The target was a WXG100 family type VII secretion target from a Planctomycetaceae bacterium, possibly a single domain of it.

Target sequence: MARHSGGIQSGVGRLKEAWDDLATRWGQTRDYWQDANARRFEDEELQKIADELERVLPVISRMSQVIAQAERELGDNQR

Starting antibody Fv, numbered sequentially along each chain: VH: EVKLLESGPGLVQPSQTLSLTCTVSGFSLSKYAVSWVRQPPGKGLEWIAAITPKGDTYYNSALKSRLSINRDTSKSQVFLKMNSLQTEDTAIYFCTRGYDRGQLDYWGPGTMVTVSS VL: DIQMTQSPPSLSASLGDKVTITCQASQDIEGYLAWYQQKPGKAPRQLIRYADILGLGTPSRFSGSGSGRDFSFSISNVASEDIASYYCLQDDDPYTFGAGTKLEIK

A model of the two together, with the target as the first chain:
């Protein structure tokens, strides 16, 4: 039986890893890009993405856990 | 550019009321909450109060009876008042953006308040 | 109110070490825990949010883990610029800082 929630959790993990890589690289970029355009990009784009990710990732993770638990209970009943 | 800047009296006497102002720029108080956090010299951080975009106010329960937070949205200012000051209220007072999860991302430089006779 | 127990209160490390700091919450806070760095005379800087998500500009040698009540923060390959105090913050309801951990380099 296929586990549909496994694909969701793998996708959440990849998104988190991509964000962490972006966040680190942005810090390195800011070491030499320090003008008003860099600050505006950080404040108006990147920080808002960080806020949205924190709002969404926990919800997606909780939903995938609920789906995985339901699939395990259904699989256990069927043999 | 998101900025927060605290201003206050520096030195105050015991039993007086502290009045602090946080002036913000680069964001609207109708969209983001602002909190106050203090730090006594050589000690840790303590969250003390917040005001939300809707104007709701929240306080540290240990300090609540002495605190009042309000704002003037048109001037981009948040105000903190603390009554009945004692020497243990001596601290650096920071304003910072947020009240909700994942916030406290932008901070002012802090302002020192010394409570002494 | 949610209490946060942070340990140790201080650490001494050599350059290149891995150090670990812990925080324990008095109740289940899921993953609603952040980590802050504060250098002397400066405002705190957010390093990690939601237990293990790097804040913007955070070097990858910093990491967090945990959920529920027990949380850890680690610095791999400690560098001289990591001399600071570190604080956990529960941001579930509404905010409580841990007591802090001062990191010094031997």
């Amino acid at each position: 039986m296929a586990r549909h929630s496994g694909g969701i959790q793998s996708g959440v993990g990849r998104l988190k890893e991509a964000w962490d890589d972006l966040a680190t690289r942005w810090g390195q970029t800011r070491d030499y890009w320090q003008d008003a355009n860099a600050r505006r990009f950080e404040d108006e784009e990147l920080q808002k993405i960080a806020d949205e990710l924190e709002r969404v990732l926990p919800v997606i993770s909780r939903m995938s856990q609920v789906i995985a638990q339901a699939e395990r209970e259904l699989g256990d009943n069927q043999r | 550019e998101v900025k927060l800047l605290e201003s206050g009296p520096g030195l105050v006497q015991p039993s007086q009321t502290l009045s602090l102002t946080c002036t913000v720029s680069g964001f609207s108080l109708s969209k983001y909450a602002v909190s106050w956090v203090r730090q006594p010299p050589g000690k840790g951080l303590e969250w003390i109060a917040a005001i939300t975009p809707k104007g709701d106010t929240y306080y540290n329960s240990a300090l609540k009876s002495r605190l009042s937070i309000n704002r003037d949205t048109s001037k981009s200012q948040v105000f903190l008042k603390m009554n009945s000051l004692q020497t243990e209220d001596t601290a650096i007072y920071f304003c910072t953006r947020g009240y909700d999860r994942g916030q406290l991302d932008y901070w002012g430089p802090g302002t020192m308040v010394t409570v002494s006779s | 109110d949610i209490q946060m127990t942070q340990s140790p209160p201080s650490l001494s490390a050599s350059l290149g070490d891995k150090v670990t700091i812990t925080c324990q919450a008095s109740q289940d806070i899921e993953g609603y825990l952040a980590w802050y760095q504060q250098k002397p005379g400066k405002a705190p800087r957010q390093l990690i949010r939601y237990a293990d998500i790097l804040g913007l500009g955070t070097p990858s040698r910093f990491s967090g883990s945990g959920s529920g009540r027990d949380f850890s923060f680690s610095i791999s390959n400690v560098a001289s610029e990591d001399i600071a105090s570190y604080y956990c913050l529960q941001d579930d309801d509404p905010y409580t800082f841990g007591a802090g951990t001062k990191l010094e380099i031997k």

All structures and binding effects described here were predicted by computation, not measured.

## Round 1: Light-chain 30 and 56

Two light-chain mutations, E to F at position 30 and L to Y at position 56, were predicted to impair binding severely. E30 had formed a salt bridge with target R62, while L56 had rested against target W19, A23, W26, E42 and L46. The variant could not be placed reliably on the target, leaving each mutation's role unclear.

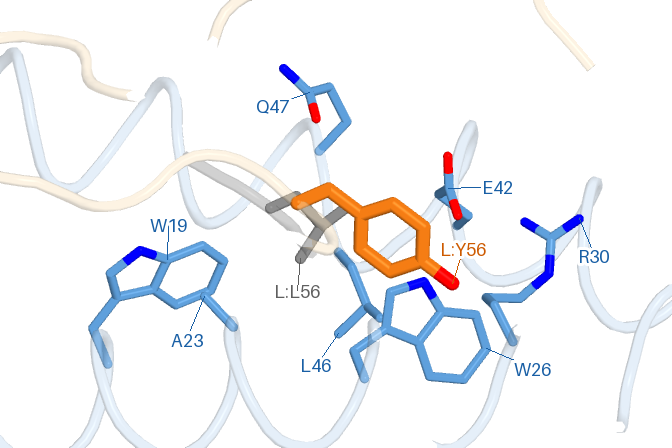
Light-chain L to Y at position 56, overlaid on the earlier pose near target W19, W26 and L46, with the old side chain gray, the new one orange and target residues blue. Dashes in these pictures mark polar contacts in a single prediction; only those that persist from model to model count as bonds in the text.

## Round 2: Light-chain 91

Changing light-chain D to Y at position 91 was predicted to improve binding. The aspartate had sat near target E54, pairing two negative charges. Tyrosine packed against that glutamate and hydrogen-bonded to it, although heavy-chain G102 lost its backbone bond there. Relief of repulsion was a likely benefit, and this became the working design.

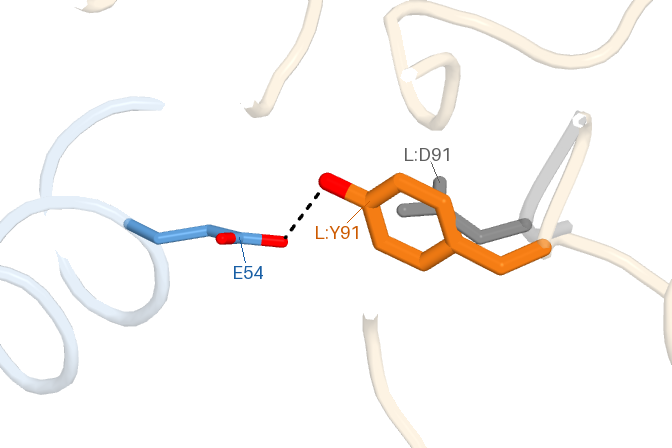
Light-chain D to Y at position 91, beside target E54.

## Round 3: Light-chain 54

With light-chain L to R at position 54, the modelled interaction was essentially unchanged. Arginine added a salt bridge to target D20, but backbone hydrogen bonds were lost from this position to D20 and from light-chain T58 to target T24. Gain and losses may have cancelled, and leucine stayed.

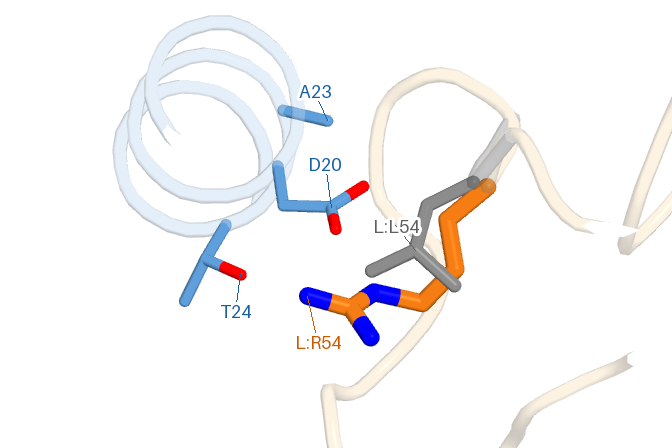
Light-chain L to R at position 54, near target D20, A23 and T24.

## Round 4: Heavy-chain 103 and 106

Heavy-chain Q to M at position 103 and Y to E at position 106 were together computed to be unfavorable. Position 103 only grazed the target either way. Y106, however, had packed against and hydrogen-bonded to target D43 and Q47. Glutamate gave that up, sat near the like-charged D43 and paired with target R39, which lost its salt bridge to heavy-chain E1. That looked like a poor exchange, and the pair was dropped.

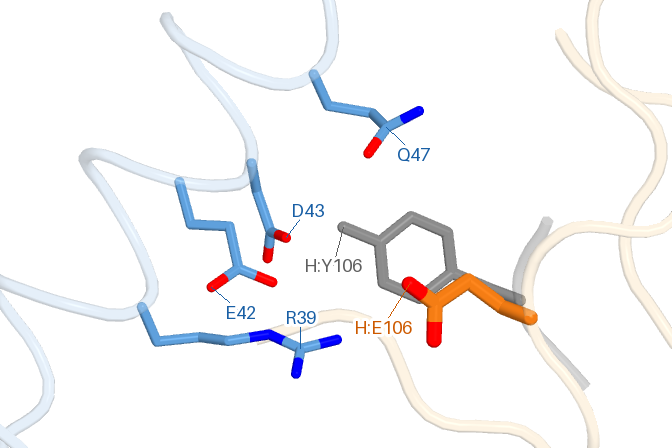
Heavy-chain Y to E at position 106, near target R39, D43 and Q47.

## Round 5: Light-chain 50 and 54

A variant with light-chain Y to R at position 50 and L to V at position 54 underperformed badly in silico. Y50 had lain against target E54 and P58, and light-chain L54 against target D20. No dependable binding arrangement emerged to explain the decline, and neither mutation was kept.

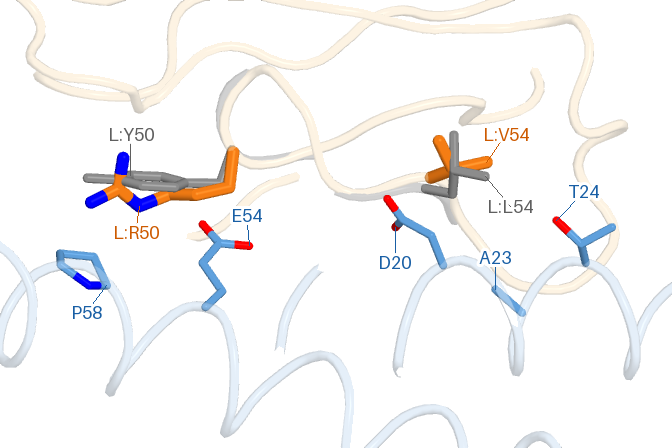
Light-chain Y to R at position 50 and L to V at position 54, overlaid on the earlier pose near target D20, E54 and P58.

## Round 6: Light-chain 55

The modelled interaction got weaker with light-chain G to N at position 55. Both residues merely brushed target A23, and heavy-chain Q103 even gained a hydrogen bond to target E54, so contacts did not explain the result. Glycine, which stayed, may have allowed a loop shape less accessible to asparagine.

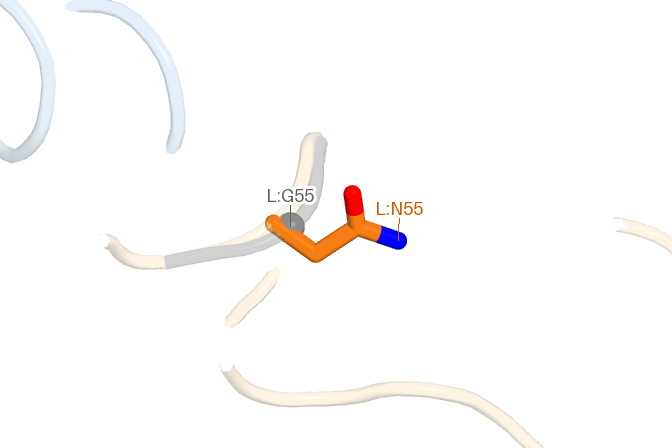
Light-chain G to N at position 55, with no target residue close enough to draw.

## Round 7: Heavy-chain 105 and light-chain 52

Combining heavy-chain D to T at position 105 with light-chain D to S at position 52 was computed to be favorable. Threonine hardly reached target Q47 but removed a negative charge near target D51. Serine replaced a salt bridge to target K16 with a backbone hydrogen bond. Reduced repulsion was plausible, although neither mutation was tested alone. Both entered the working design.

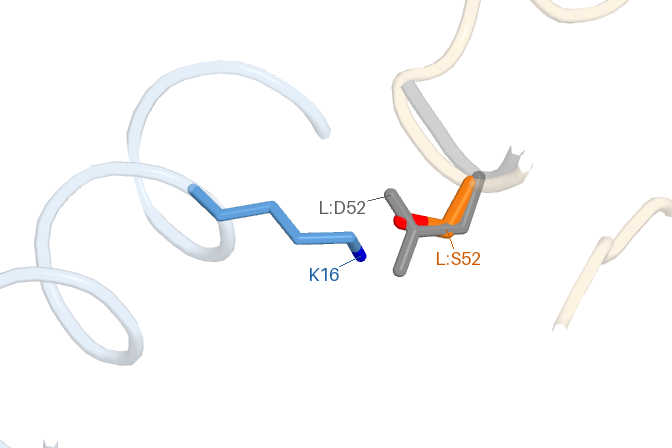
Light-chain D to S at position 52, beside target K16.

## Round 8: Light-chain 50 and 91

Light-chain Y to N at position 50, together with Y to K at position 91, was predicted to impair binding greatly. Asparagine retained contact with target E54 but lost target P58. Lysine traded tyrosine's packing and hydrogen bond for a salt bridge to E54, and light-chain I53 lost contact with target L57. The new charge pair apparently could not offset the lost packing, so both tyrosines stayed.

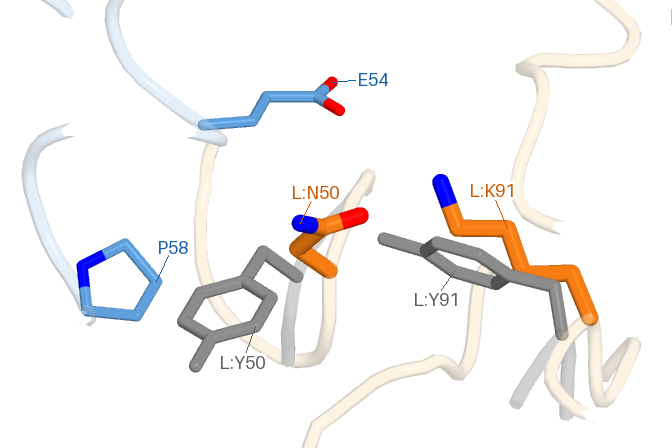
Light-chain Y to N at position 50 and Y to K at position 91, near target E54 and P58.

## Round 9: Heavy-chain 105 and light-chain 56

The modelled interaction became much weaker with heavy-chain T to H at position 105 and light-chain L to N at position 56. Histidine gained packing and a hydrogen bond with target Q47. Asparagine, however, touched only target W19 and E42, abandoning leucine's contacts with A23, W26, L46 and Q47. A polar amide probably suited this largely hydrophobic patch poorly. The pair was discarded.

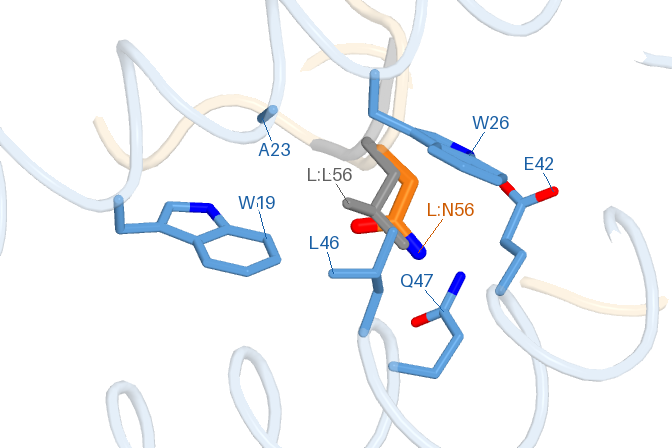
Light-chain L to N at position 56, near target W19, W26, E42 and L46.

## Round 10: Light-chain 56

On its own, light-chain L to F at position 56 was computed to be strongly unfavorable. Phenylalanine kept leucine's partners and added target E42, but neighboring light-chain G57 and T58 lost their backbone hydrogen bonds to target A23 and T24. The ring may have displaced the adjoining backbone, suggesting that shape mattered as well as hydrophobicity. Leucine remained.

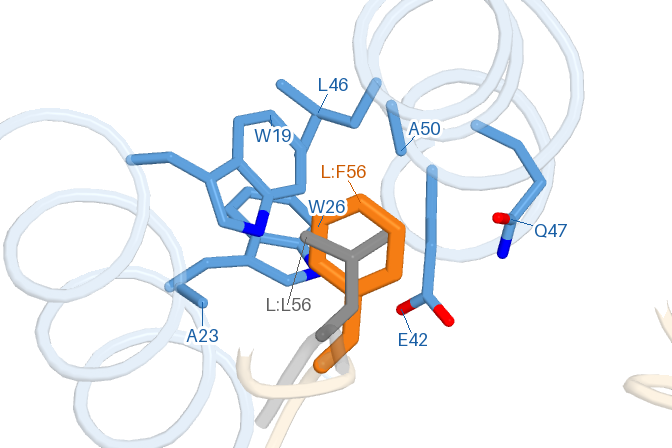
Light-chain L to F at position 56, near target W19, A23, W26 and L46.

## Round 11: Heavy-chain 101 and light-chain 54

Heavy-chain R to Q at position 101 plus light-chain L to E at position 54 underperformed in silico. Glutamine packed against target R55, whereas arginine had made no lasting contact. Glutamate preserved the backbone bonds to target W19 and D20 but brought a negative charge beside D20. Both mutations made the binder more negative, plausibly a drawback against this acid-rich surface, and neither was retained.

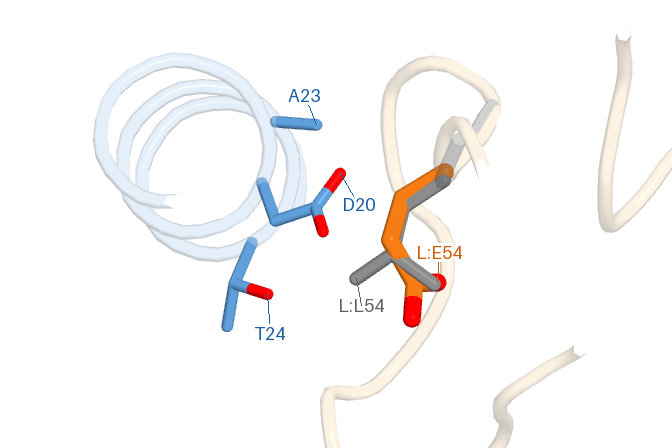
Light-chain L to E at position 54, near target D20, A23 and T24.

## Round 12: Light-chain 91

Light-chain Y to G at position 91 left predicted binding about the same. The hydrogen bond and packing with target E54 disappeared, while light-chain Y32 gained contact with target P58. This suggested that round 2 owed more to removing aspartate than to adding tyrosine. The working design kept Y91.

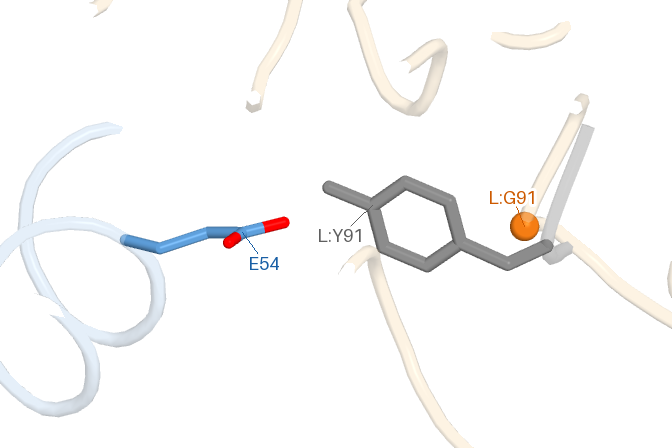
Light-chain Y to G at position 91, beside target E54.

## Round 13: Light-chain 32

Substituting light-chain Y to V at position 32 was computed to be roughly neutral. Tyrosine had only skimmed target E54, so valine's lack of contact probably cost little, although light-chain I53 also lost its packing with target L57. Tyrosine stayed.

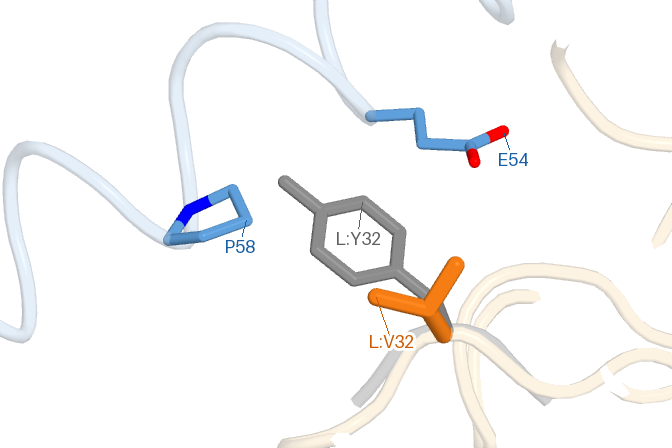
Light-chain Y to V at position 32, near target E54 and P58.

## Round 14: Heavy-chain 103 and light-chain 53

The variant with heavy-chain Q to S at position 103 and light-chain I to M at position 53 outperformed the working design in silico. Glutamine had hydrogen-bonded to target D51; serine bonded to target E54 through both backbone and side chain. Isoleucine had touched target W19 and L57, whereas the longer, flexible methionine reached W19, A50, L53 and E54. Heavy-chain R97 also gained a salt bridge to target D51, and heavy-chain Y99 packed against target R55. Credit could not be divided, and both mutations were carried forward.

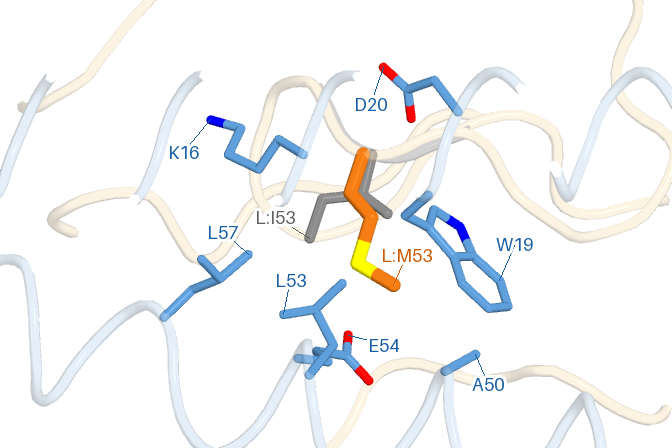
Light-chain I to M at position 53, near target W19, A50, L53, E54 and L57.

## Round 15: Heavy-chain 103 and light-chain 56

Heavy-chain S to L at position 103 and light-chain L to W at position 56 were predicted to impair binding sharply. Leucine could not replace serine's hydrogen bonds to target E54, and heavy-chain R97 lost its salt bridge. Tryptophan added contact with target L22 and a hydrogen bond to the target L46 backbone, yet heavy-chain V2 lost contacts with target R39 and D43. Extra bulk may have shifted the fit. Both mutations were rejected.

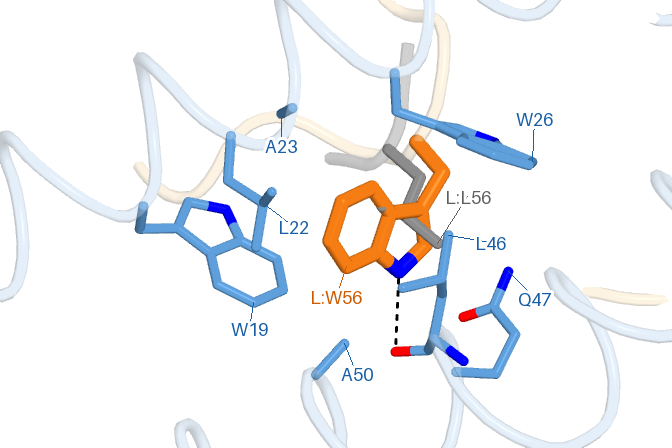
Light-chain L to W at position 56, near target W19, L22, W26 and L46.

## Round 16: Heavy-chain 106 and light-chain 56

With heavy-chain Y to N at position 106 and light-chain L to Y at position 56, the modelled interaction got far weaker. Asparagine hydrogen-bonded to target Q47 but lost the ring's packing and its bond to target D43. The new tyrosine also bonded to Q47 but lost target A23, while light-chain R49 lost its own bond to Q47. Either mutation could have disturbed the fit, and neither was adopted.

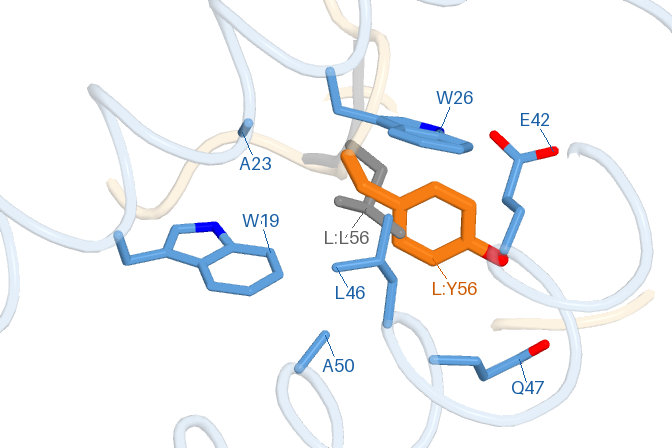
Light-chain L to Y at position 56, near target W19, A23, W26 and Q47.

## Round 17: Heavy-chain 53

Predicted binding hardly moved with heavy-chain P to S at position 53. Neither residue made a persistent target contact, which probably explained the indifference. Proline was retained.

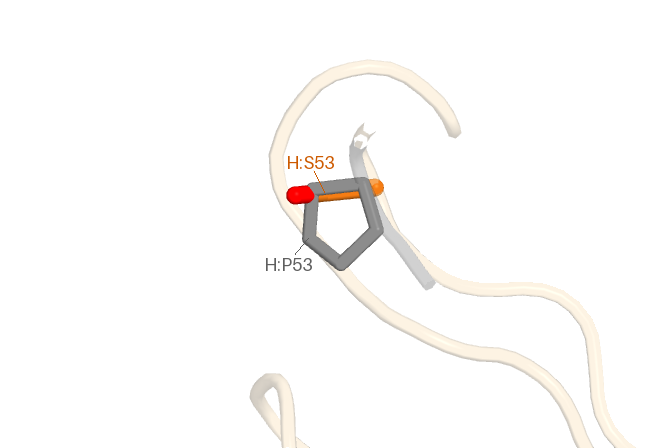
Heavy-chain P to S at position 53, with no target residue close enough to draw.

## Round 18: Heavy-chain 99 and light-chain 52

Heavy-chain Y to F at position 99 and light-chain S to G at position 52 performed about as well as the working design in silico. Phenylalanine preserved packing with target D51, E54 and R55 but lost the hydrogen bond to the R55 backbone. Glycine lost serine's bond to target K16. Both bonds appeared dispensable, and the working design stood.

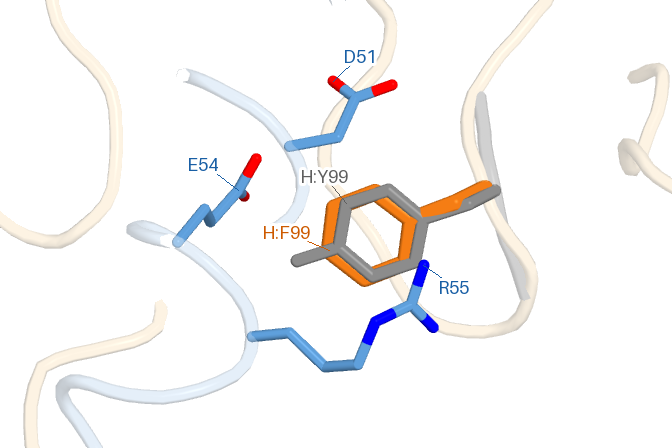
Heavy-chain Y to F at position 99, near target D51, E54 and R55.

## What the predictions favored

The best design came from round 14 and far outperformed the start in silico, with a confidently modelled interface. It carried heavy-chain S103 and T105 and light-chain S52, M53 and Y91.

Final sequence: VH: EVKLLESGPGLVQPSQTLSLTCTVSGFSLSKYAVSWVRQPPGKGLEWIAAITPKGDTYYNSALKSRLSINRDTSKSQVFLKMNSLQTEDTAIYFCTRGYDRGSLTYWGPGTMVTVSS VL: DIQMTQSPPSLSASLGDKVTITCQASQDIEGYLAWYQQKPGKAPRQLIRYASMLGLGTPSRFSGSGSGRDFSFSISNVASEDIASYYCLQYDDPYTFGAGTKLEIK

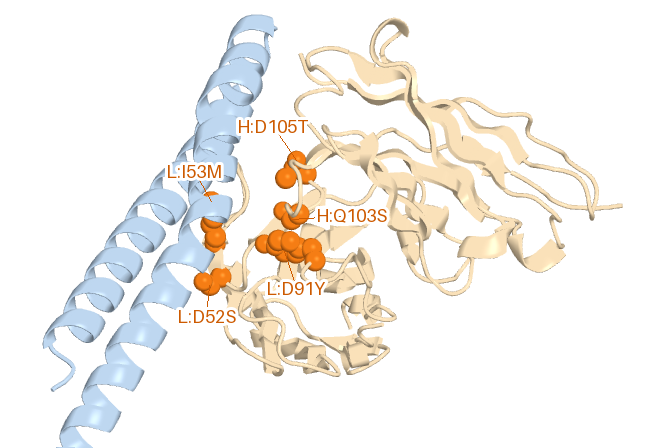
The final complex, with the target pale blue, the binder pale orange and side chains differing from the start as orange spheres.

On this helical target, the predictions favored leucine at light-chain 56 against target W19, A23, W26 and L46, with the neighboring backbone hydrogen bonds intact. Every replacement tried there accompanied a large predicted loss, although only phenylalanine was tested alone. Flexible, hydrophobic light-chain M53 extended this packing toward target A50 and L53.

Around target D51 and E54, the favored arrangement combined positive charges at light-chain R49 and heavy-chain R97, a small hydrogen-bond donor at heavy-chain 103, an aromatic ring at heavy-chain 99, and uncharged residues at light-chain 91 and heavy-chain 105. Tyrosines at light-chain 50 and heavy-chain 106 covered target P58 and D43, respectively, and appeared worth keeping, as did glycine at light-chain 55. Heavy-chain E1 and light-chain E30 supplied acids opposite target R39 and R62.

The predictions argued against placing acids near target D20, D43, D51 or E54, putting aromatic or polar side chains at light-chain 56, and sacrificing established packing for a new salt bridge.